# Mutational analysis of a minibinder designed against TsaE

The starting design was a 74-residue minibinder that set its second and fourth helices against the tRNA threonylcarbamoyladenosine biosynthesis protein TsaE from Chloroflexota. All structures and effects on binding were computed rather than measured.

Target sequence: MWSLERPSRAMARVDLVSDSPQETQEFGASLGQLLRGGELICLEGELGSGKTTFIQGIGRGLGVDGPITSPTFTLVNEYRGENLTFYHVDLYRVESRREIIASGLDDLFFGDGVCAIEWAEKAREIVPLERLWVTLRHGGERRRLISLEAQGSTYEEIVGSFQRRLAKR

Starting binder sequence: MDFDFSALDSMDSREALRMLRRAARRILEEDDEELLREMLDLYEAVKAGKYPEHANLIEDFYRRIMRKRARRRR

The predicted pose of the binder on its target:
């Protein structure tokens, strides 16, 4: 008998509307509070769509002290959370997947920390199949449309818990 | 080494992730050739339909291992 424990793929997606940068960061923080280390969060969206704001939220949810800023020129910044390491990767200036592999940056995608990647579509063929894919789009002056799409049972559990947490608000 | 991949059938996703991460680390950092052979066999088993709960995860680590080994041979 197939188990009731298997999450459905339809449960693996959440679509959100954010009406402010503060709300975008709050969504990120709610997600960050659910992460335990080893997760990969891939972010895709146009410049100004709220990717860094969402990642700042994730960092706050993980207990990171101090400011989180995009590492556009250095490619990666490392932060210390409550009980884990948080890596913030920005692929904006990367021109090929070869650069990612040559730098060893892809090692972070498989590590024990939490890794959040801006412009992750540039690494689509390199990132693990099991990951959370977050797409941010403009929906108005301050409004952002945010989708979270889980691949793999760990990420489906995270998205399910995230939905339940949001419903309590 | 003391990796038993047959135990994957009874593991949840986080347990499987931790085991596969440790195995990949030993293969890549300690050049454990016997464990590499076991990992290759594991991937062939996945292609044959075994370990469906962890197939994506196993493929992820297989691809990582093969990518890293190809880079070191250049």
């Amino acid at each position: 008998m197939w188990s009731l424990e298997r999450p459905s793929r339809a449960m693996a997606r959440v679509d959100l509307v954010s009406d402010s940068p503060q709300e975008t960061q709050e969504f990120g923080a709610s997600l960050g509070q659910l992460l335990r280390g080893g997760e990969l969060i891939c972010l895709e969206g146009e410049l100004g769509s709220g990717k860094t704001t969402f990642i700042q939220g994730i960092g706050r949810g993980l207990g990171v002290d101090g400011p989180i800023t995009s590492p556009t020129f250095t490619l990666v910044n490392e932060y210390r959370g409550e009980n884990l390491t948080f890596y913030h990767v920005d692929l904006y200036r990367v021109e090929s997947r070869r650069e990612i592999i040559a730098s060893g940056l892809d090692d972070l995608f498989f590590g024990d920390g939490v890794c959040a990647i801006e412009w992750a579509e540039k690494a689509r063929e390199i990132v693990p199949l099991e990951r959370l894919w977050v797409t941010l789009r403009h929906g108005g002056e301050r409004r952002r449309l945010i989708s979270l799409e889980a691949q793999g049972s760990t990420y489906e559990e995270i998205v399910g818990s995230f939905q339940r947490r949001l419903a309590k608000r | 080494m003391d990796f038993d991949f047959s135990a994957l059938d009874s593991m949840d996703s986080r347990e499987a992730l931790r085991m596969l991460r440790r195995a990949a680390r030993r293969i890549l950092e300690e050049d454990d050739e016997e464990l590499l052979r076991e990992m290759l066999d594991l991937y062939e088993a996945v292609k044959a339909g075994k370990y469906p709960e962890h197939a994506n995860l196993i493929e992820d680590f297989y691809r990582r291992i093969m990518r890293k080994r190809a880079r070191r041979r250049r």

On binder helix 2, Ser13 hydrogen-bonded to target Ser153, while Arg14 and Arg21 formed salt bridges with target Glu39 and Asp112, respectively. On helix 4, Asp60 hydrogen-bonded to the backbone of target Leu129 and Glu130, and Phe61 rested against target Phe110. Further along, binder Arg64, Arg67 and Lys68 faced an acidic patch formed by target Asp106 and Asp107. Each step introduced mutations into the best design so far, called the template, and was judged against it.

Step 1. Arg64→Ala + Lys68→Arg was, in short, predicted to weaken binding. In the template, both binder residues formed salt bridges with target Asp107, and Arg64 also lay against target Phe110. The variant could not be placed reliably, so its contacts were unknown. Arginine preserved the charge at position 68, making the truncation at 64 the more obvious suspect, but the mutations were not tested separately.

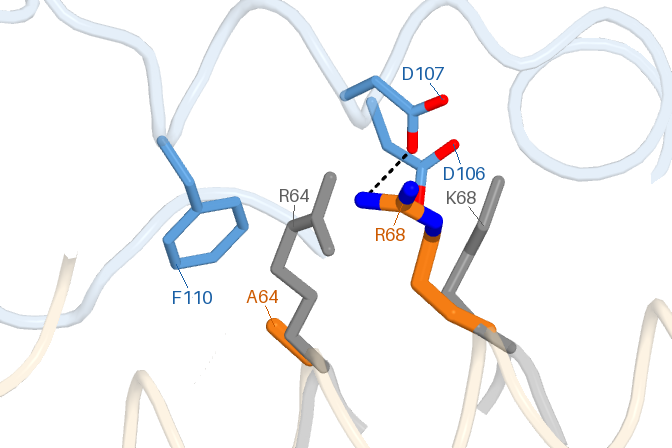
Arg64→Ala + Lys68→Arg with target Asp106, Asp107 and Phe110, showing old side chains in gray, new ones in orange and target residues in blue. Dashes in these pictures mark polar contacts in a single prediction; the text follows the consensus of the predictions, so the two can differ.

Step 2. Arg21→Ser + Asp60→Arg pushed predicted binding sharply downward. Binder Arg21 had paired with target Asp112, and Asp60 had engaged the backbone of target Leu129 and Glu130. No dependable arrangement emerged for the variant. Serine cannot form a salt bridge, and an arginine side chain cannot accept hydrogen bonds from backbone amides, so either mutation could have been costly.

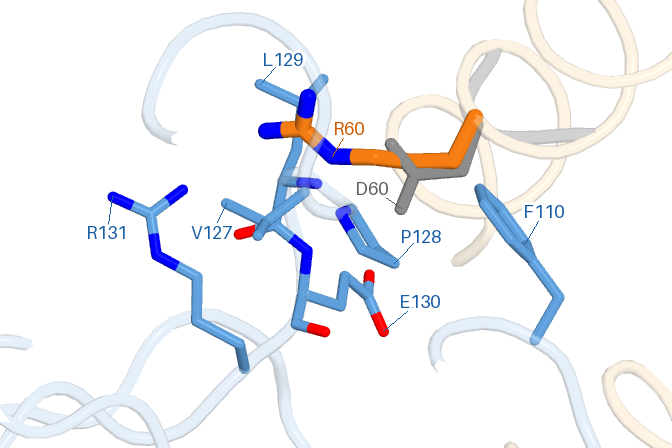
Asp60→Arg, overlaid on the template's pose, with target Phe110 and Val127 through Arg131.

Step 3. With Glu53→Gln + Glu59→Pro, modelled binding worsened. Binder Glu53 sat in a loop without lasting target contact, whereas Glu59 touched target Leu129. The variant's position on the target was uncertain. Proline may have distorted helix 4 just before Asp60, although an effect of the loop mutation could not be excluded.

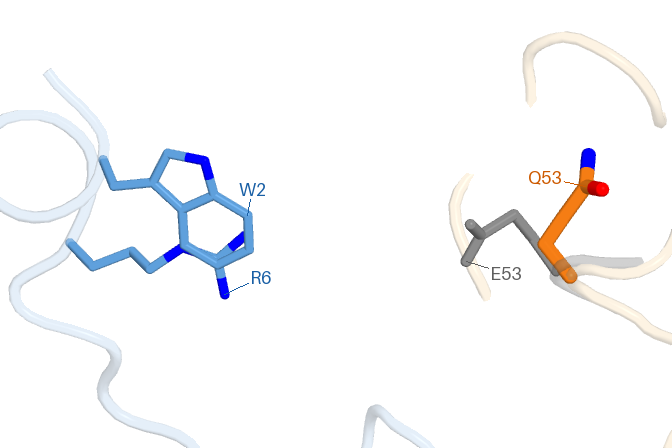
Glu53→Gln with target Trp2 and Arg6.

Step 4. When Glu53→Ser + Asp60→Glu was introduced, the computed verdict was a large impairment. Binder Asp60 had fitted against target Pro128 and Leu129 while bonding to that loop's backbone, and the variant gave no trustworthy complex. Glutamate retained the charge but added a methylene group, suggesting that reach mattered here. The accompanying mutation at position 53 kept this inference tentative.

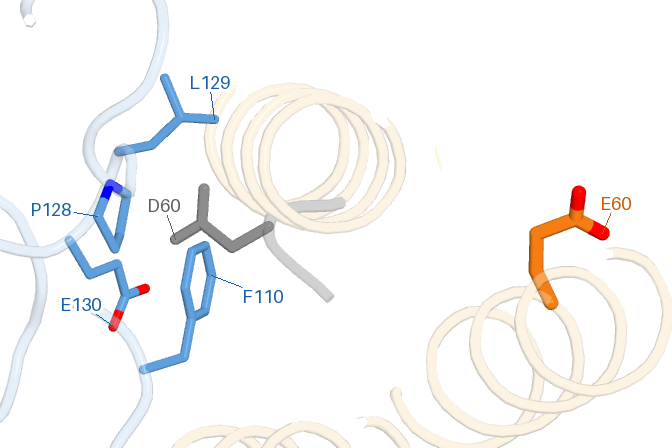
Asp60→Glu, overlaid on the template's pose, with target Phe110, Pro128, Leu129 and Glu130.

Step 5. For Arg63→Met + Arg64→Thr, the prediction in brief was much worse binding. Binder Arg63 had hydrogen-bonded to the backbone of target Glu125, and Arg64 had contacted target Asp107 and Phe110. New contacts could not be assigned with confidence. Removing positive charge beside an acidic surface was one plausible cause, and threonine's low helix propensity was another.

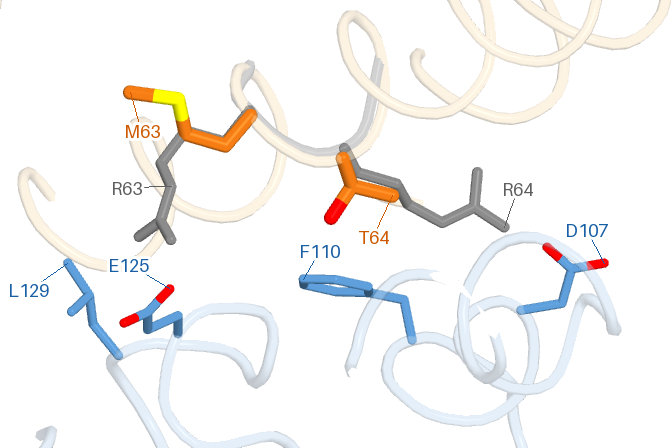
Arg63→Met + Arg64→Thr with target Asp107, Phe110, Glu125 and Leu129.

Step 6. Arg64→Tyr pushed predicted binding sharply upward. The salt bridge to target Asp107 gave way to a hydrogen bond, and the tyrosine lay against both Asp107 and Phe110 of the target. Position 64 therefore did not require a charge. A large side chain combining packing surface with a polar tip appeared to suit it, consistent with the poorer alanine and threonine variants. This design replaced the starting one as the template.

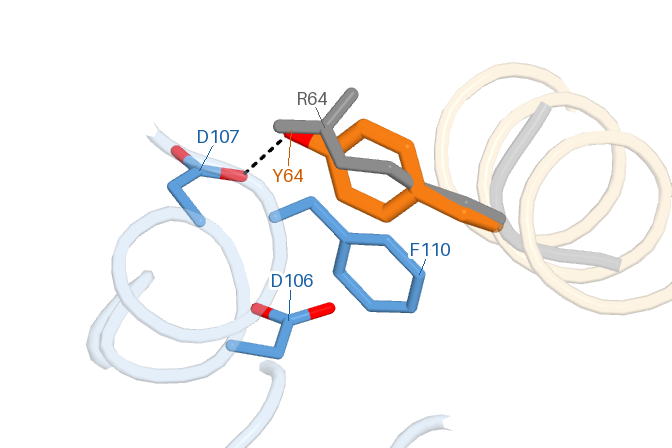
Arg64→Tyr with target Asp106, Asp107 and Phe110.

Step 7. Expected binding with Ala55→Gln + Leu57→Phe worsened. On helix 4, neither residue at position 55 held a target contact, and Phe57 met target Glu130 as leucine had. Elsewhere, binder Asn56 gained a hydrogen bond to target Glu130, while binder Arg14 lost its contact with target Thr154. This mixed exchange did not clearly explain the decline.

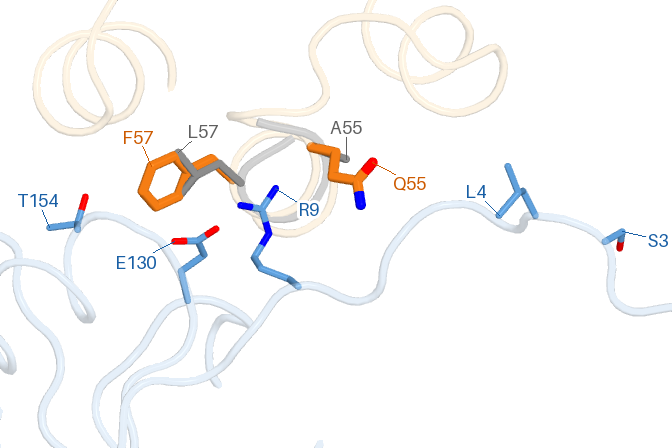
Ala55→Gln + Leu57→Phe with target Ser3, Leu4, Arg9, Glu130 and Thr154.

Step 8. Once Arg67→Glu was introduced, the predicted verdict was severe impairment. In the template, binder Arg67 leaned on target Ile101 and Asp106 and formed a salt bridge with the latter. The variant had no well-defined placement. Reversing the charge probably turned attraction to the acidic patch into repulsion.

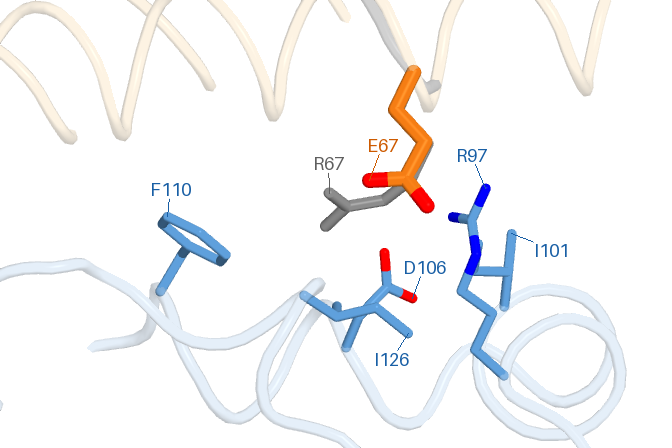
Arg67→Glu, overlaid on the template's pose, with target Arg97, Ile101, Asp106, Phe110 and Ile126.

Step 9. Pro52→His + Arg67→Phe came down to much weaker computed binding. Binder Pro52 lay in a loop with no persistent target contact, and the variant's binding mode was unresolved. Phenylalanine could in principle have covered target Ile101, but could not replace the salt bridge to target Asp106. Together with step 8, this suggested a need for positive charge at 67, although losing the proline may also have mattered.

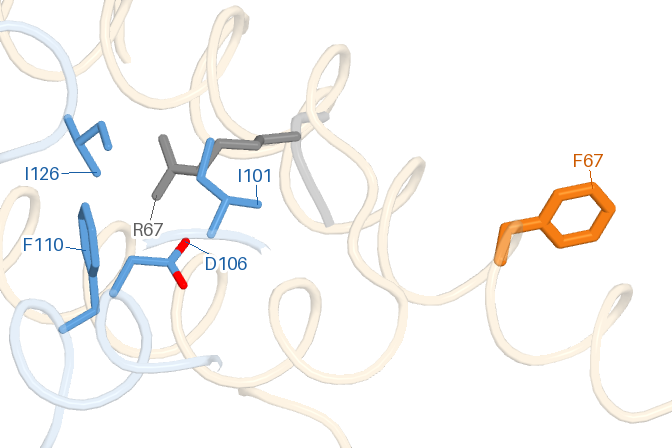
Arg67→Phe, overlaid on the template's pose, with target Ile101, Asp106, Phe110 and Ile126.

Step 10. Met66→Gln + Arg71→Leu moved modelled binding upward. Near the end of helix 4, binder Arg71 had hydrogen-bonded to the backbone of target Ile101 and touched both Ile101 and Ala102. Leu71 kept only the packing against Ile101, and position 66 had no stable target contact before or after. Leucine may have suited that nonpolar neighbour, but the contacts did not explain the gain or identify the responsible mutation. Both were carried into the template.

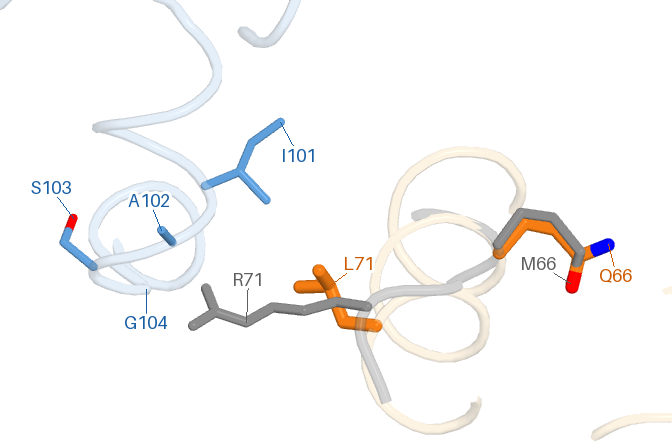
Met66→Gln + Arg71→Leu with target Ile101, Ala102, Ser103 and Gly104.

Step 11. With Glu59→Lys + Lys68→Gln, predicted binding declined. Binder position 59 lost its contact with target Leu129. At position 68, salt bridges to target Asp106 and Asp107 became hydrogen bonds, while binder Tyr64 gained contact with target Asp106. A neutral amide probably served the acidic patch less well than lysine, though the loss at 59 could have contributed.

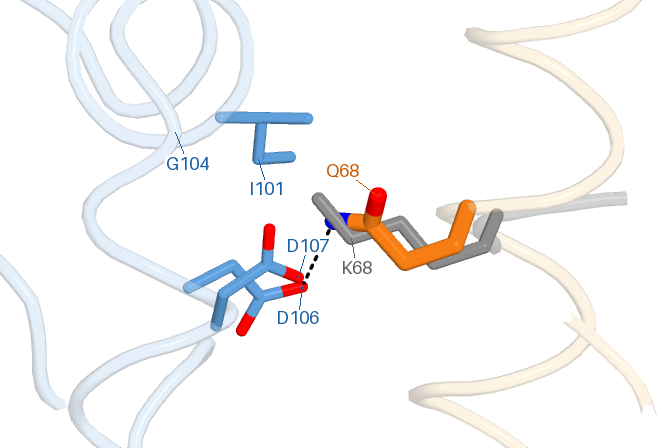
Lys68→Gln with target Ile101, Gly104, Asp106 and Asp107.

Step 12. When Arg14→Phe + Leu57→Phe was introduced, the modelled verdict was a large loss of binding. Binder Phe14 still lay against target Arg36 and Thr154 and removed the like-charge pairing with Arg36, but it gave up the salt bridge to target Glu39. As in step 7, binder Phe57 touched target Glu130 and binder Asn56 gained a hydrogen bond to it. The steeper decline here suggested that the salt bridge outweighed the nearby repulsion, although the two steps differed in template and partner mutation.

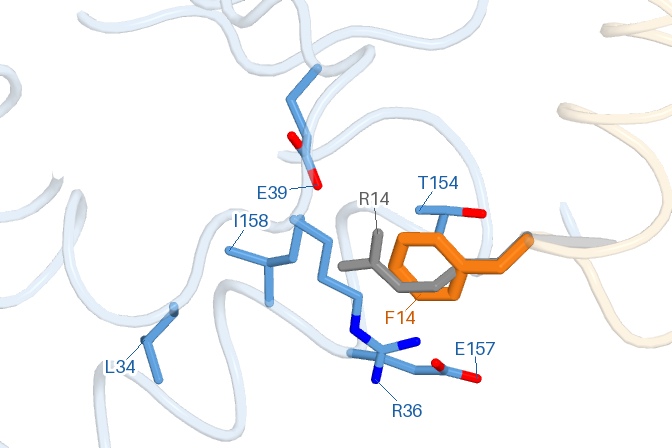
Arg14→Phe with target Leu34, Arg36, Glu39, Thr154, Glu157 and Ile158.

Step 13. For Leu17→Gln + Met19→Phe, the prediction in short was better binding. On helix 2, Leu17 had only grazed target Gly38, whereas Gln17 hydrogen-bonded to its backbone. Binder Arg21 also gained a hydrogen bond to the backbone of target Phe110. Neither residue at position 19 engaged the target consistently. A polar amide plausibly suited the accessible loop backbone, but an indirect contribution from Phe19 remained possible. Both mutations joined the template.

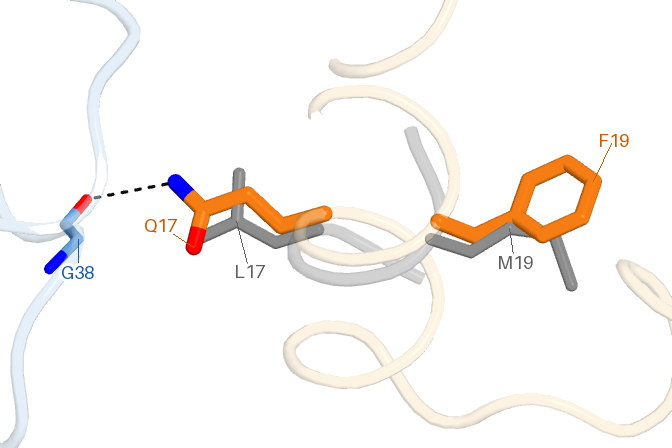
Leu17→Gln + Met19→Phe with target Gly38.

Step 14. Lys68→Met + Arg74→Lys pushed expected binding downward. Binder Met68 merely brushed target Asp106 and Asp107, where lysine had formed salt bridges, and terminal position 74 remained without a regular target partner. New contacts arose from binder Asp60 to target Phe110, binder Tyr64 to target Asp106, and binder Arg67 to the backbone of target Ile126, but apparently did not compensate. As in step 11, loss of charge at 68 was the likeliest explanation.

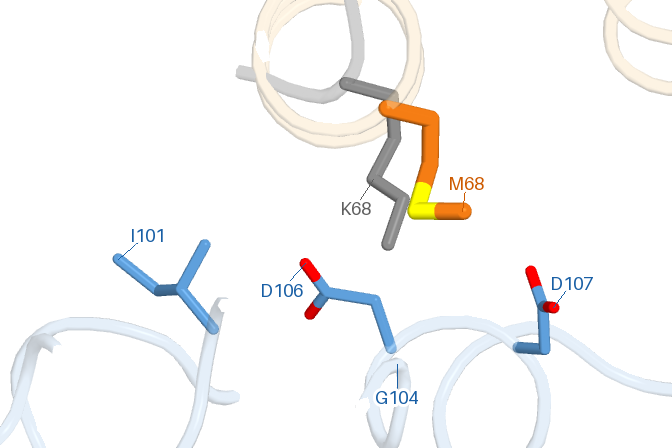
Lys68→Met with target Ile101, Gly104, Asp106 and Asp107.

Step 15. Computed binding with Gln17→Arg + Phe61→Met worsened. Binder Arg17 kept the backbone hydrogen bond to target Gly38, settled against that residue and also bonded to the backbone of target Gly111. Binder Arg21, however, lost its own bond to Gly111 and its packing against target Asp112. Binder Met61 still touched target Phe110. The neighbouring arginines may have competed for one site, or methionine may have been a poorer partner for the aromatic ring.

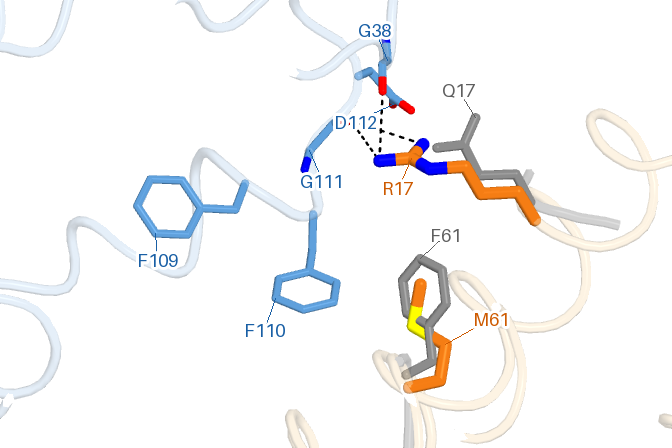
Gln17→Arg + Phe61→Met with target Gly38, Phe109, Phe110, Gly111 and Asp112.

The best design overall was the template from step 13, which carried Leu17→Gln + Met19→Phe + Arg64→Tyr + Met66→Gln + Arg71→Leu. Its interface was modelled with confidence, and it was predicted to bind far better than the starting design.

Final binder sequence: MDFDFSALDSMDSREAQRFLRRAARRILEEDDEELLREMLDLYEAVKAGKYPEHANLIEDFYRYIQRKRALRRR

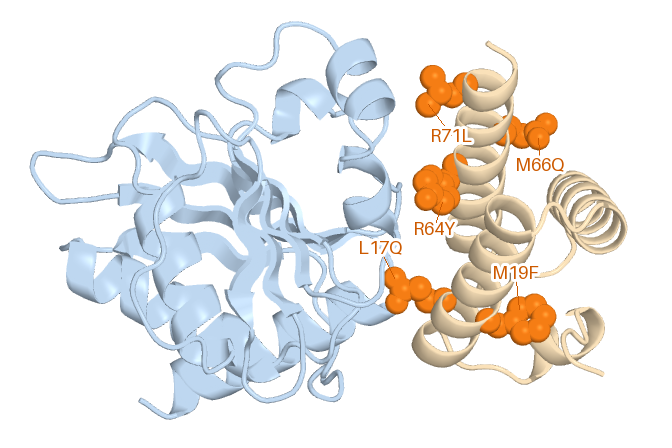
The whole final complex, with the target in pale blue, the binder in pale orange and side chains that differ from the start as orange spheres.

On binder helix 4, the predictions favored a short carboxylate at position 60 for the backbone of target Leu129 and Glu130, phenylalanine at 61 beside target Phe110, and positive side chains at 67 and 68 for the target's Asp106–Asp107 patch. Tyrosine at 64, spanning target Asp107 and Phe110, gave the only gain traced to a single mutation. On helix 2, they favored arginine at 14 for target Glu39 and glutamine at 17 for the backbone of target Gly38, with binder Arg21 and Arg25 paired to target Asp112. Binder Phe19, Gln66 and Leu71 were not among the final interface contacts, so their roles remained uncertain.

The predictions disfavored reversing the charge at binder position 67. Less directly, through paired mutations, they argued against removing positive charge at 14, 67 or 68, lengthening or reversing Asp60, placing small residues at 64, enlarging Leu57 to phenylalanine and introducing proline into helix 4. Overall, they favored a binder that met the target's acidic side chains with positive charge, its Phe110 with aromatic rings, and its loop backbones with polar groups of suitable reach.